Designing a minibinder against a Synergistales nucleotidyltransferase domain

The target is a nucleotidyltransferase domain protein from Synergistales, and the sequence here may be just one domain of it. The site is a beta strand with its flanking helices and loops. Every structure and outcome below comes from a model's prediction, and none from an experiment.

Target sequence: MLTREIVETAHPLKIVLFGKADKGRWANDVDLLVVVPEEVPLRQTAFMLRERMRRTAVPFKLIITTPNDLEEPKRPLGLIYRHIIESGRVIYAA

Starting binder, 81 residues: MSEEEALEAIEAELEEALEALAGGEADLIIHFDYPGPDGRRRIFVNIAPDGEAEVEAEDPEVAERLRDFIRRVWRRLRAAR

Folding the sequences together gives this model.
Amino acid sequence: MLTREIVETAHPLKIVLFGKADKGRWANDVDLLVVVPEEVPLRQTAFMLRERMRRTAVPFKLIITTPNDLEEPKRPLGLIYRHIIESGRVIYAA
Amino acid sequence: MSEEEALEAIEAELEEALEALAGGEADLIIHFDYPGPDGRRRIFVNIAPDGEAEVEAEDPEVAERLRDFIRRVWRRLRAAR
Repeated sequence: MLTREIVETAHPLKIVLFGKADKGRWANDVDLLVVVPEEVPLRQTAFMLRERMRRTAVPFKLIITTPNDLEEPKRPLGLIYRHIIESGRVIYAA
Repeated sequence: MSEEEALEAIEAELEEALEALAGGEADLIIHFDYPGPDGRRRIFVNIAPDGEAEVEAEDPEVAERLRDFIRRVWRRLRAAR
């Protein structure tokens, strides 16, 4: 299961499923927001996740971020994250 | 769908993702799957918060095309400030 692979690799605080497969670009995409603790080495974790995810047959998009990045409303990105959290489905919480 | 049409769709999705993530601290990992001349082909993209990108594709010309595209979009997003 893709969720289990992510949890074992990144030890996230939360994973949120977002987006709709009916958008028509790359139908049936899996879009996940992966929230990791602030102290996690993001670059190393992202490389490890990339390596684990190479085996998947399903197209996907992973956004890997931290709570501080999510909660910075002064950036346009913060509003997009808020929408993802409000509209998405939490499929894992530590 | 032709390979060119698929690559254009991939570029559109990358542009949308870069616009959504510009200015933040997120890493982006994307797996694309598309019809190529010899069957299905895969592309893996890893984009760091500073805009540096790693692209893996079976066709090195596709990889270079997408790296160049990401750099152009990122440069544009920084300039739009």

At the start, the binder's first strand pairs with the target's, making backbone hydrogen bonds from binder residues 27, 29 and 31 to target Ile64, Leu62 and Phe60. The binder's first helix lies alongside. All mutations are in the binder, and each variant is made from and compared with the baseline, meaning the best design so far.

1. With isoleucine in place of Leu21, glutamate in place of Leu28 and arginine in place of Ala48, the variant ranks far lower. Helix residue Leu21 rests on target Leu77 and Tyr81, strand residue Leu28 lies against target Lys61, and Ala48 only grazes target Arg43. The variant has no reliable modelled pose, so the damage cannot be traced to a particular contact.

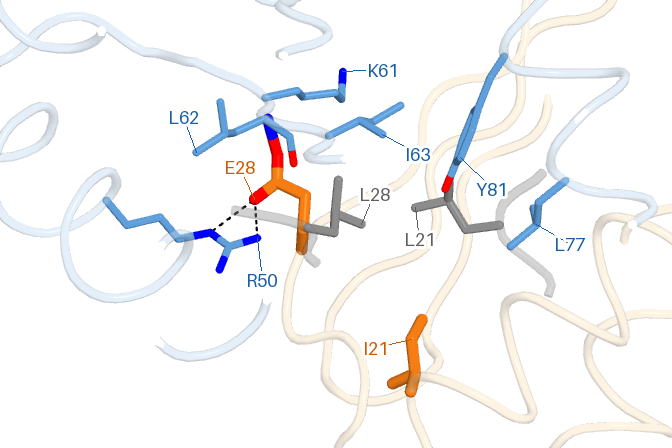
Glutamate in place of Leu28 and isoleucine in place of Leu21 near target Lys61, Leu77 and Tyr81, with old side chains gray, new ones orange and target residues blue. Throughout, dashed lines are the polar contacts of just the one model drawn; the discussion ignores those that don't recur across predictions.

2. Aspartate in place of Glu13, valine in place of Phe44 and alanine in place of Glu56 are predicted to weaken binding greatly. In the baseline, Glu13 pairs with target Lys61, second-strand Phe44 covers target Arg54 and Phe60, and third-strand Glu56 forms salt bridges with target Arg50 and Arg54. No dependable pose emerges, possibly because all these side chains get shorter at once.

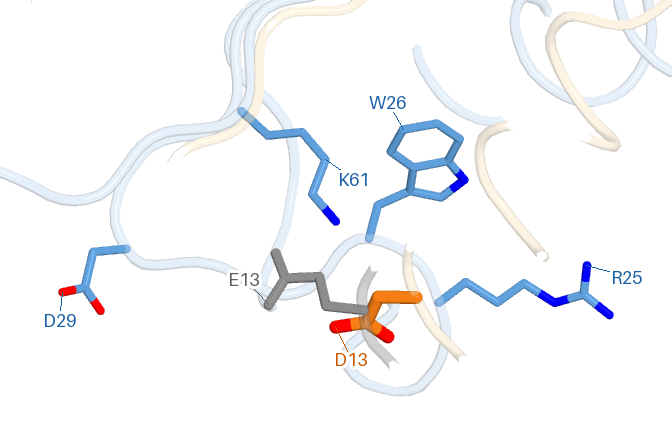
Aspartate in place of Glu13, with target Trp26, Asp29 and Lys61.

3. Glutamate in place of Asp33, phenylalanine in place of Tyr34 and valine in place of Glu56 underperform badly in silico. At the end of the first strand, Asp33 touches target Pro59, while Tyr34 has no lasting contact. Valine cannot make Glu56's salt bridges, but with the pose too uncertain to read, that is only a candidate explanation.

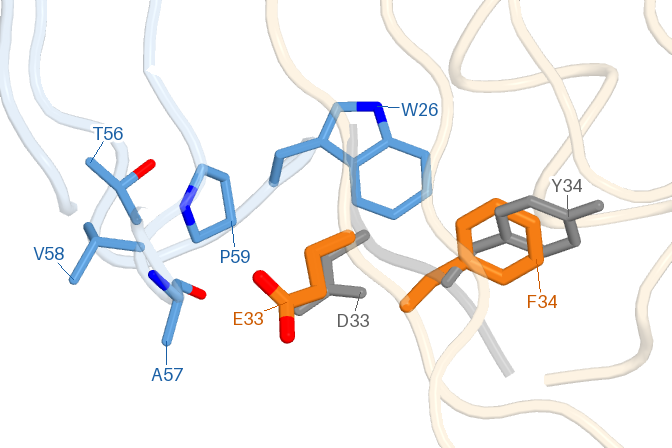
Glutamate in place of Asp33 and phenylalanine in place of Tyr34, overlaid on the earlier pose near target Ala57 and Pro59.

4. Methionine in place of Asp27 is predicted to strengthen binding. At the start of the pairing strand, aspartate's side chain touches only target Ala46. Methionine also reaches target Leu42 and Arg43, and keeps the backbone bond to Ile64. A larger nonpolar side chain probably suits this greasy patch better than a carboxylate. This becomes the baseline.

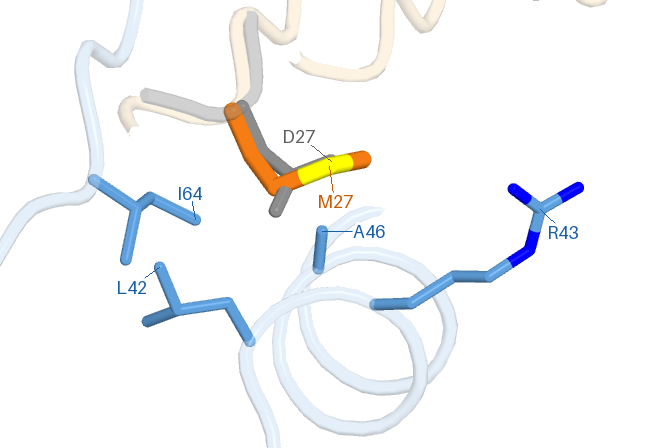
Methionine in place of Asp27, with target Leu42, Arg43, Ala46 and Ile64.

5. Isoleucine in place of Leu21 ranks about level. In this baseline, leucine sits against target Ile63. Isoleucine merely brushes it, while binder Leu28 shifts from target Lys61 onto Ile63, perhaps compensating. The baseline stays.

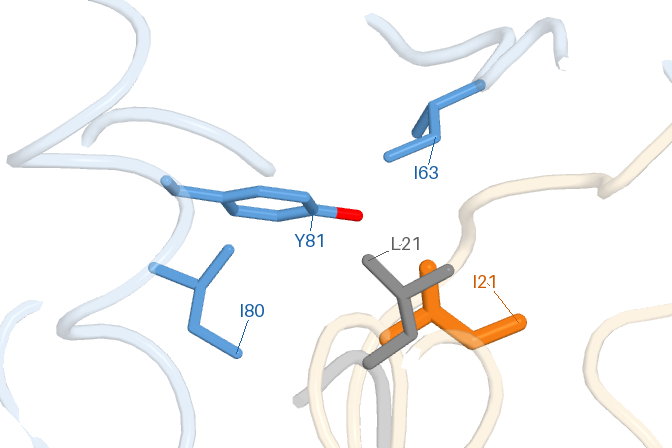
Isoleucine in place of Leu21, with target Ile63, Ile80 and Tyr81.

6. With lysine in place of Ala6, methionine in place of Ala9 and isoleucine in place of His31, the modelled interface deteriorates. On the helix, position 6 stays clear of the target and Met9 gains contact with target Trp26. On the strand, Ile31 reaches target Met53 but loses histidine's hydrogen bond to the target Val58 backbone. That loss is a plausible cause, though it is not isolated.

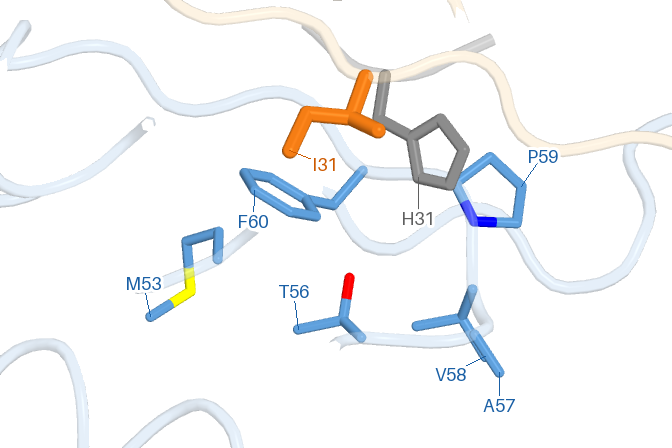
Isoleucine in place of His31, with target Met53, Val58 and Phe60.

7. Arginine in place of Leu21 is predicted to impair binding. It leaves target Ile63 and only skims Tyr81. Since isoleucine loosens the same contact without penalty, the likelier problem is a long, charged side chain beside a hydrophobic surface.

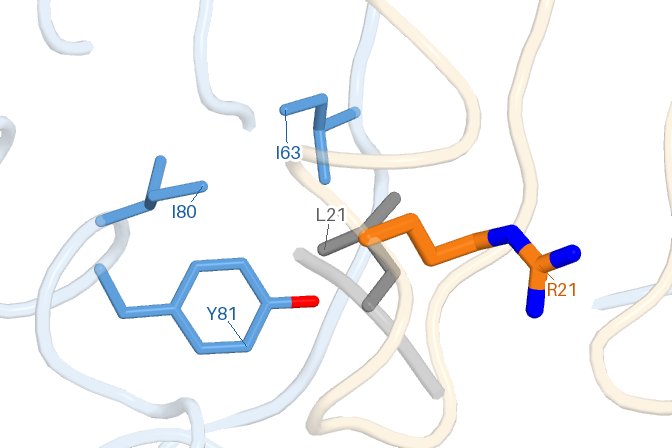
Arginine in place of Leu21, with target Ile63, Ile80 and Tyr81.

8. Leucine in place of Glu13 ranks lower. This helix position gives up a hydrogen bond to target Asn28 and a salt bridge to Lys61 for nonpolar contact with Arg25 and Trp26. Binder Leu28 also loses touch with target Lys61. The new packing apparently does not repay those losses.

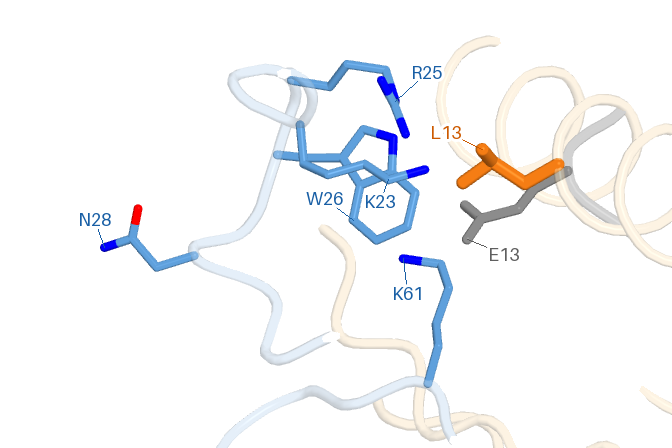
Leucine in place of Glu13, with target Arg25, Trp26, Asn28 and Lys61.

9. Asparagine in place of His31, isoleucine in place of Asp33 and methionine in place of Phe44 outperform the baseline in silico. Asn31 keeps the hydrogen bond to the target Val58 backbone and adds one to that of Thr56. Ile33 settles on target Ala57 and Pro59, where aspartate had been barely in contact. Met44 adds target Met53 to phenylalanine's contacts with Arg50, Arg54 and Phe60. Each could help, and all three are carried forward.

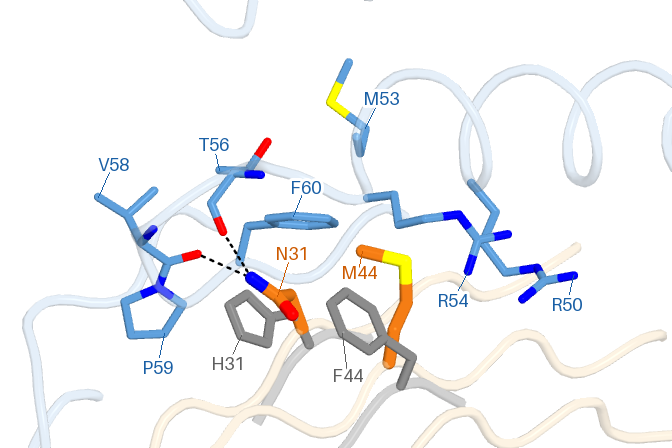
Asparagine in place of His31 and methionine in place of Phe44, with target Met53, Thr56, Val58 and Phe60.

10. Asparagine in place of Ile33, alanine in place of Glu52 and valine in place of Glu56 are predicted to weaken binding. Asn33 still touches target Pro59 and trades packing on Ala57 for a hydrogen bond to its backbone. The third strand loses its salt bridges, from Glu52 to target Arg43 and from Glu56 to target Arg50 and Arg54. Removing acids opposite this arginine-rich helix is a likely cost, though position 33 may contribute.

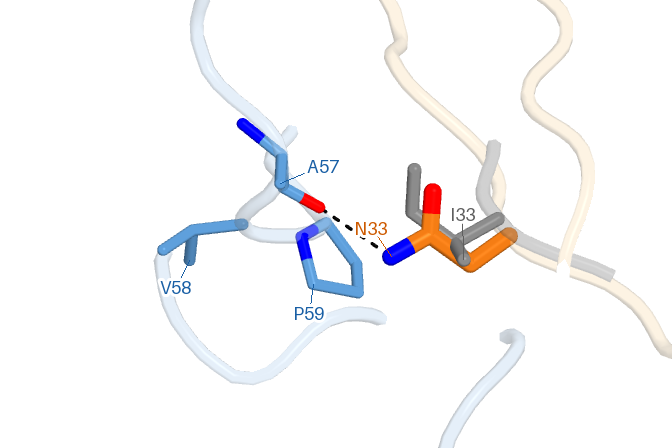
Asparagine in place of Ile33, with target Ala57, Val58 and Pro59.

11. Isoleucine in place of Met27, phenylalanine in place of Met44 and aspartate in place of Asn46 leave predicted binding about unchanged. Ile27 covers most of methionine's patch, and Phe44 touches the same target residues as Met44. On the second strand, Asp46 swaps a hydrogen bond to the target Ala46 backbone for a salt bridge with Arg50, while binder Glu52 loses its bridge to target Arg43. Gains and losses may cancel, and the baseline stays.

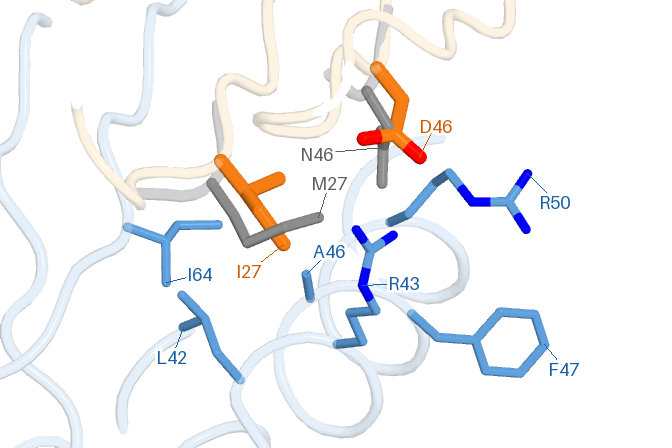
Isoleucine in place of Met27 and aspartate in place of Asn46, with target Leu42, Ala46 and Arg50.

12. With arginine in place of Glu13, glutamate in place of Ala20 and isoleucine in place of Leu21, the modelled interface improves. Glu13 pairs with target Lys61 but sits near the like-charged Asp29. Arg13 instead bridges to target Asp29 and Asp31 and lies on Trp26, though it is close to Lys61. Glu20 gives up alanine's contact with target Ile80 and takes over the Lys61 pairing, while Ile21 stays on target Ile63. Isoleucine alone was neutral earlier, so the rearranged charges are the likelier source of the gain. All three enter the baseline.

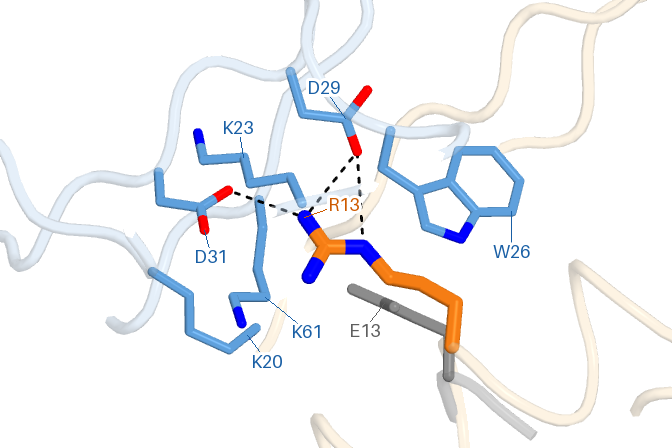
Arginine in place of Glu13, with target Trp26, Asp29, Asp31 and Lys61.

13. Valine in place of Ile10, asparagine in place of Leu28 and phenylalanine in place of Ala80 rank lower. Val10 still touches target Trp26, and position 80, on the second helix, stays off the interface. Asn28 exchanges packing on target Lys61 for a hydrogen bond to the Leu62 backbone, and binder residues 21, 27 and 29 each shed some packing. A polar residue here may loosen the interface's core.

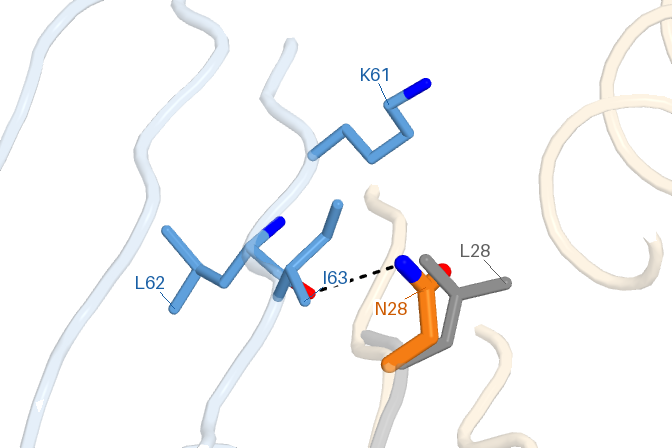
Asparagine in place of Leu28, with target Lys61, Leu62 and Ile63.

14. Lysine in place of Glu16, aspartate in place of Glu25 and tyrosine in place of Phe32 underperform in silico. Helix position 16 has no steady contact either way. Loop residue Asp25 keeps its backbone hydrogen bond to target Asp69 but puts a negative charge close to it, and strand residue Tyr32 loses phenylalanine's contact with target Trp26. Either the repulsion or the lost packing could be responsible.

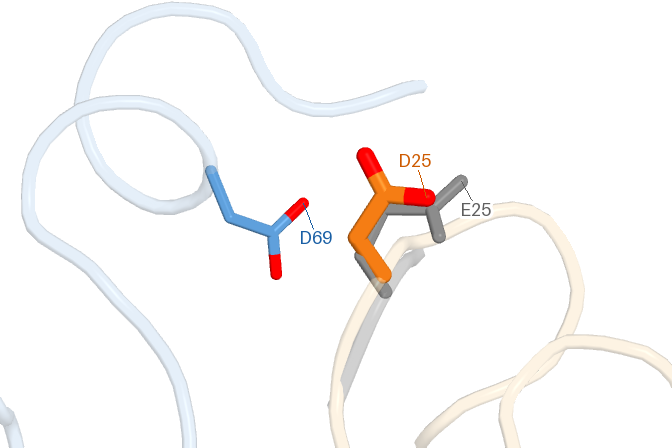
Aspartate in place of Glu25, with target Asp69.

15. Arginine in place of Glu25 makes no real difference to predicted binding. It keeps the backbone bond, lies against target Asp69 and adds a salt bridge to Glu72. An exposed ion pair may be worth little in water, and the baseline stays.

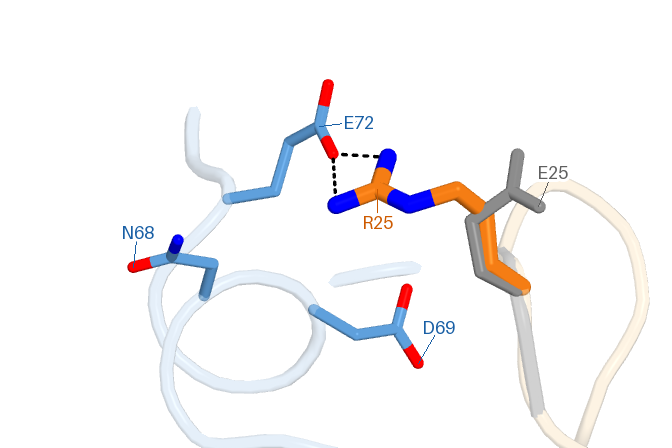
Arginine in place of Glu25, with target Asn68, Asp69 and Glu72.

16. Lysine in place of Arg13, glutamine in place of Asn31 and proline in place of Met44 are predicted to impair binding. Lys13 holds none of arginine's contacts, and nearby binder residues lose target Arg25 and Trp26. Gln31 adds hydrogen bonds to target Thr56, but Pro44 keeps only target Arg50, abandoning Met53, Arg54 and Phe60. Proline also lacks a backbone NH and may distort its strand, although its effect is not isolated.

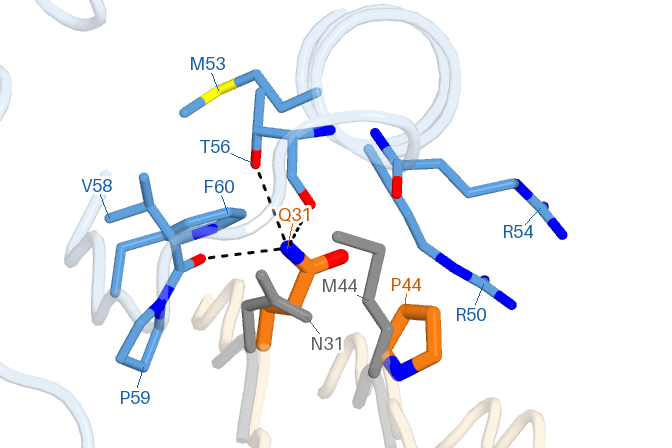
Glutamine in place of Asn31 and proline in place of Met44, with target Arg50, Met53, Thr56 and Phe60.

17. Glutamate in place of Arg13, glutamine in place of Gly24 and tyrosine in place of Met27 rank about the same as the baseline. Glu13 makes no steady contact, and its neighbours again lose target Arg25 and Trp26. Loop residue Gln24 reaches target Asp69 and Tyr81, where glycine made only slight contact, and Tyr27 covers the same patch as methionine. New contacts may offset the losses, or Arg13 may matter less than its salt bridges suggest. These mutations are not kept.

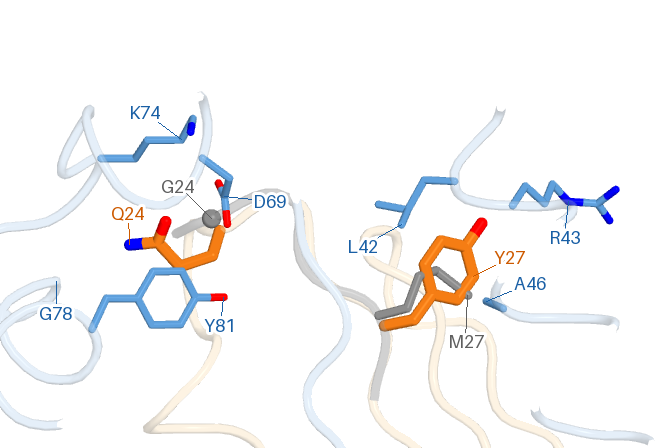
Tyrosine in place of Met27 and glutamine in place of Gly24, with target Leu42, Ala46, Asp69 and Tyr81.

The best design overall is variant 12, which carries Arg13, Glu20, Ile21, Met27, Asn31, Ile33 and Met44. It ranks far higher than the start, and its interface is predicted with confidence.

Final binder: MSEEEALEAIEARLEEALEEIAGGEAMLIINFIYPGPDGRRRIMVNIAPDGEAEVEAEDPEVAERLRDFIRRVWRRLRAAR

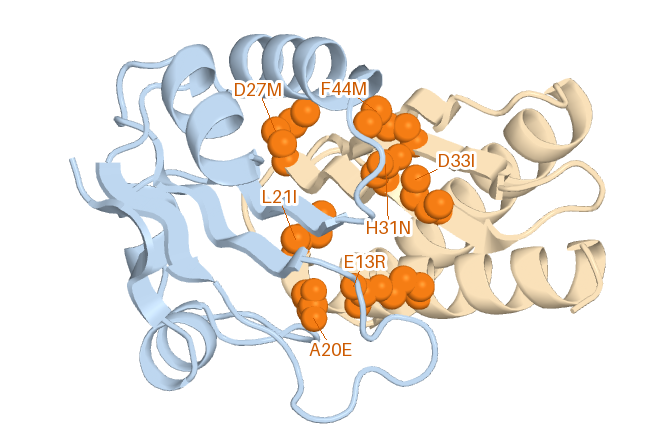
The final complex, with the target pale blue, the binder pale orange and side chains that differ from the start as orange spheres.

For this target, the predictions favor a binder strand paired with target Phe60, Leu62 and Ile64, with binder Ile29 packed at its centre. Binder position 27 wants a sizeable hydrophobic side chain against target Leu42 and Ala46, and methionine there is the only gain isolated to one mutation. With less certainty, the predictions favor a hydrogen-bonding side chain at binder position 31, nonpolar ones at 21, 28, 32 and 33, and methionine or phenylalanine at 44, over target Met53 and Phe60.

Around that core, they favor matching charges: binder glutamates at 52, 54 and 56 facing target Arg43, Arg50 and Arg54, and binder Glu20 facing target Lys61. Binder Arg13 suits target Asp29 and Asp31 but may be dispensable.

The models argue against leucine at binder position 13, arginine at 21 and aspartate at 27. On evidence from combined mutations, also avoid polar residues at 28, aspartate at 25, proline at 44 and removing the third strand's acids.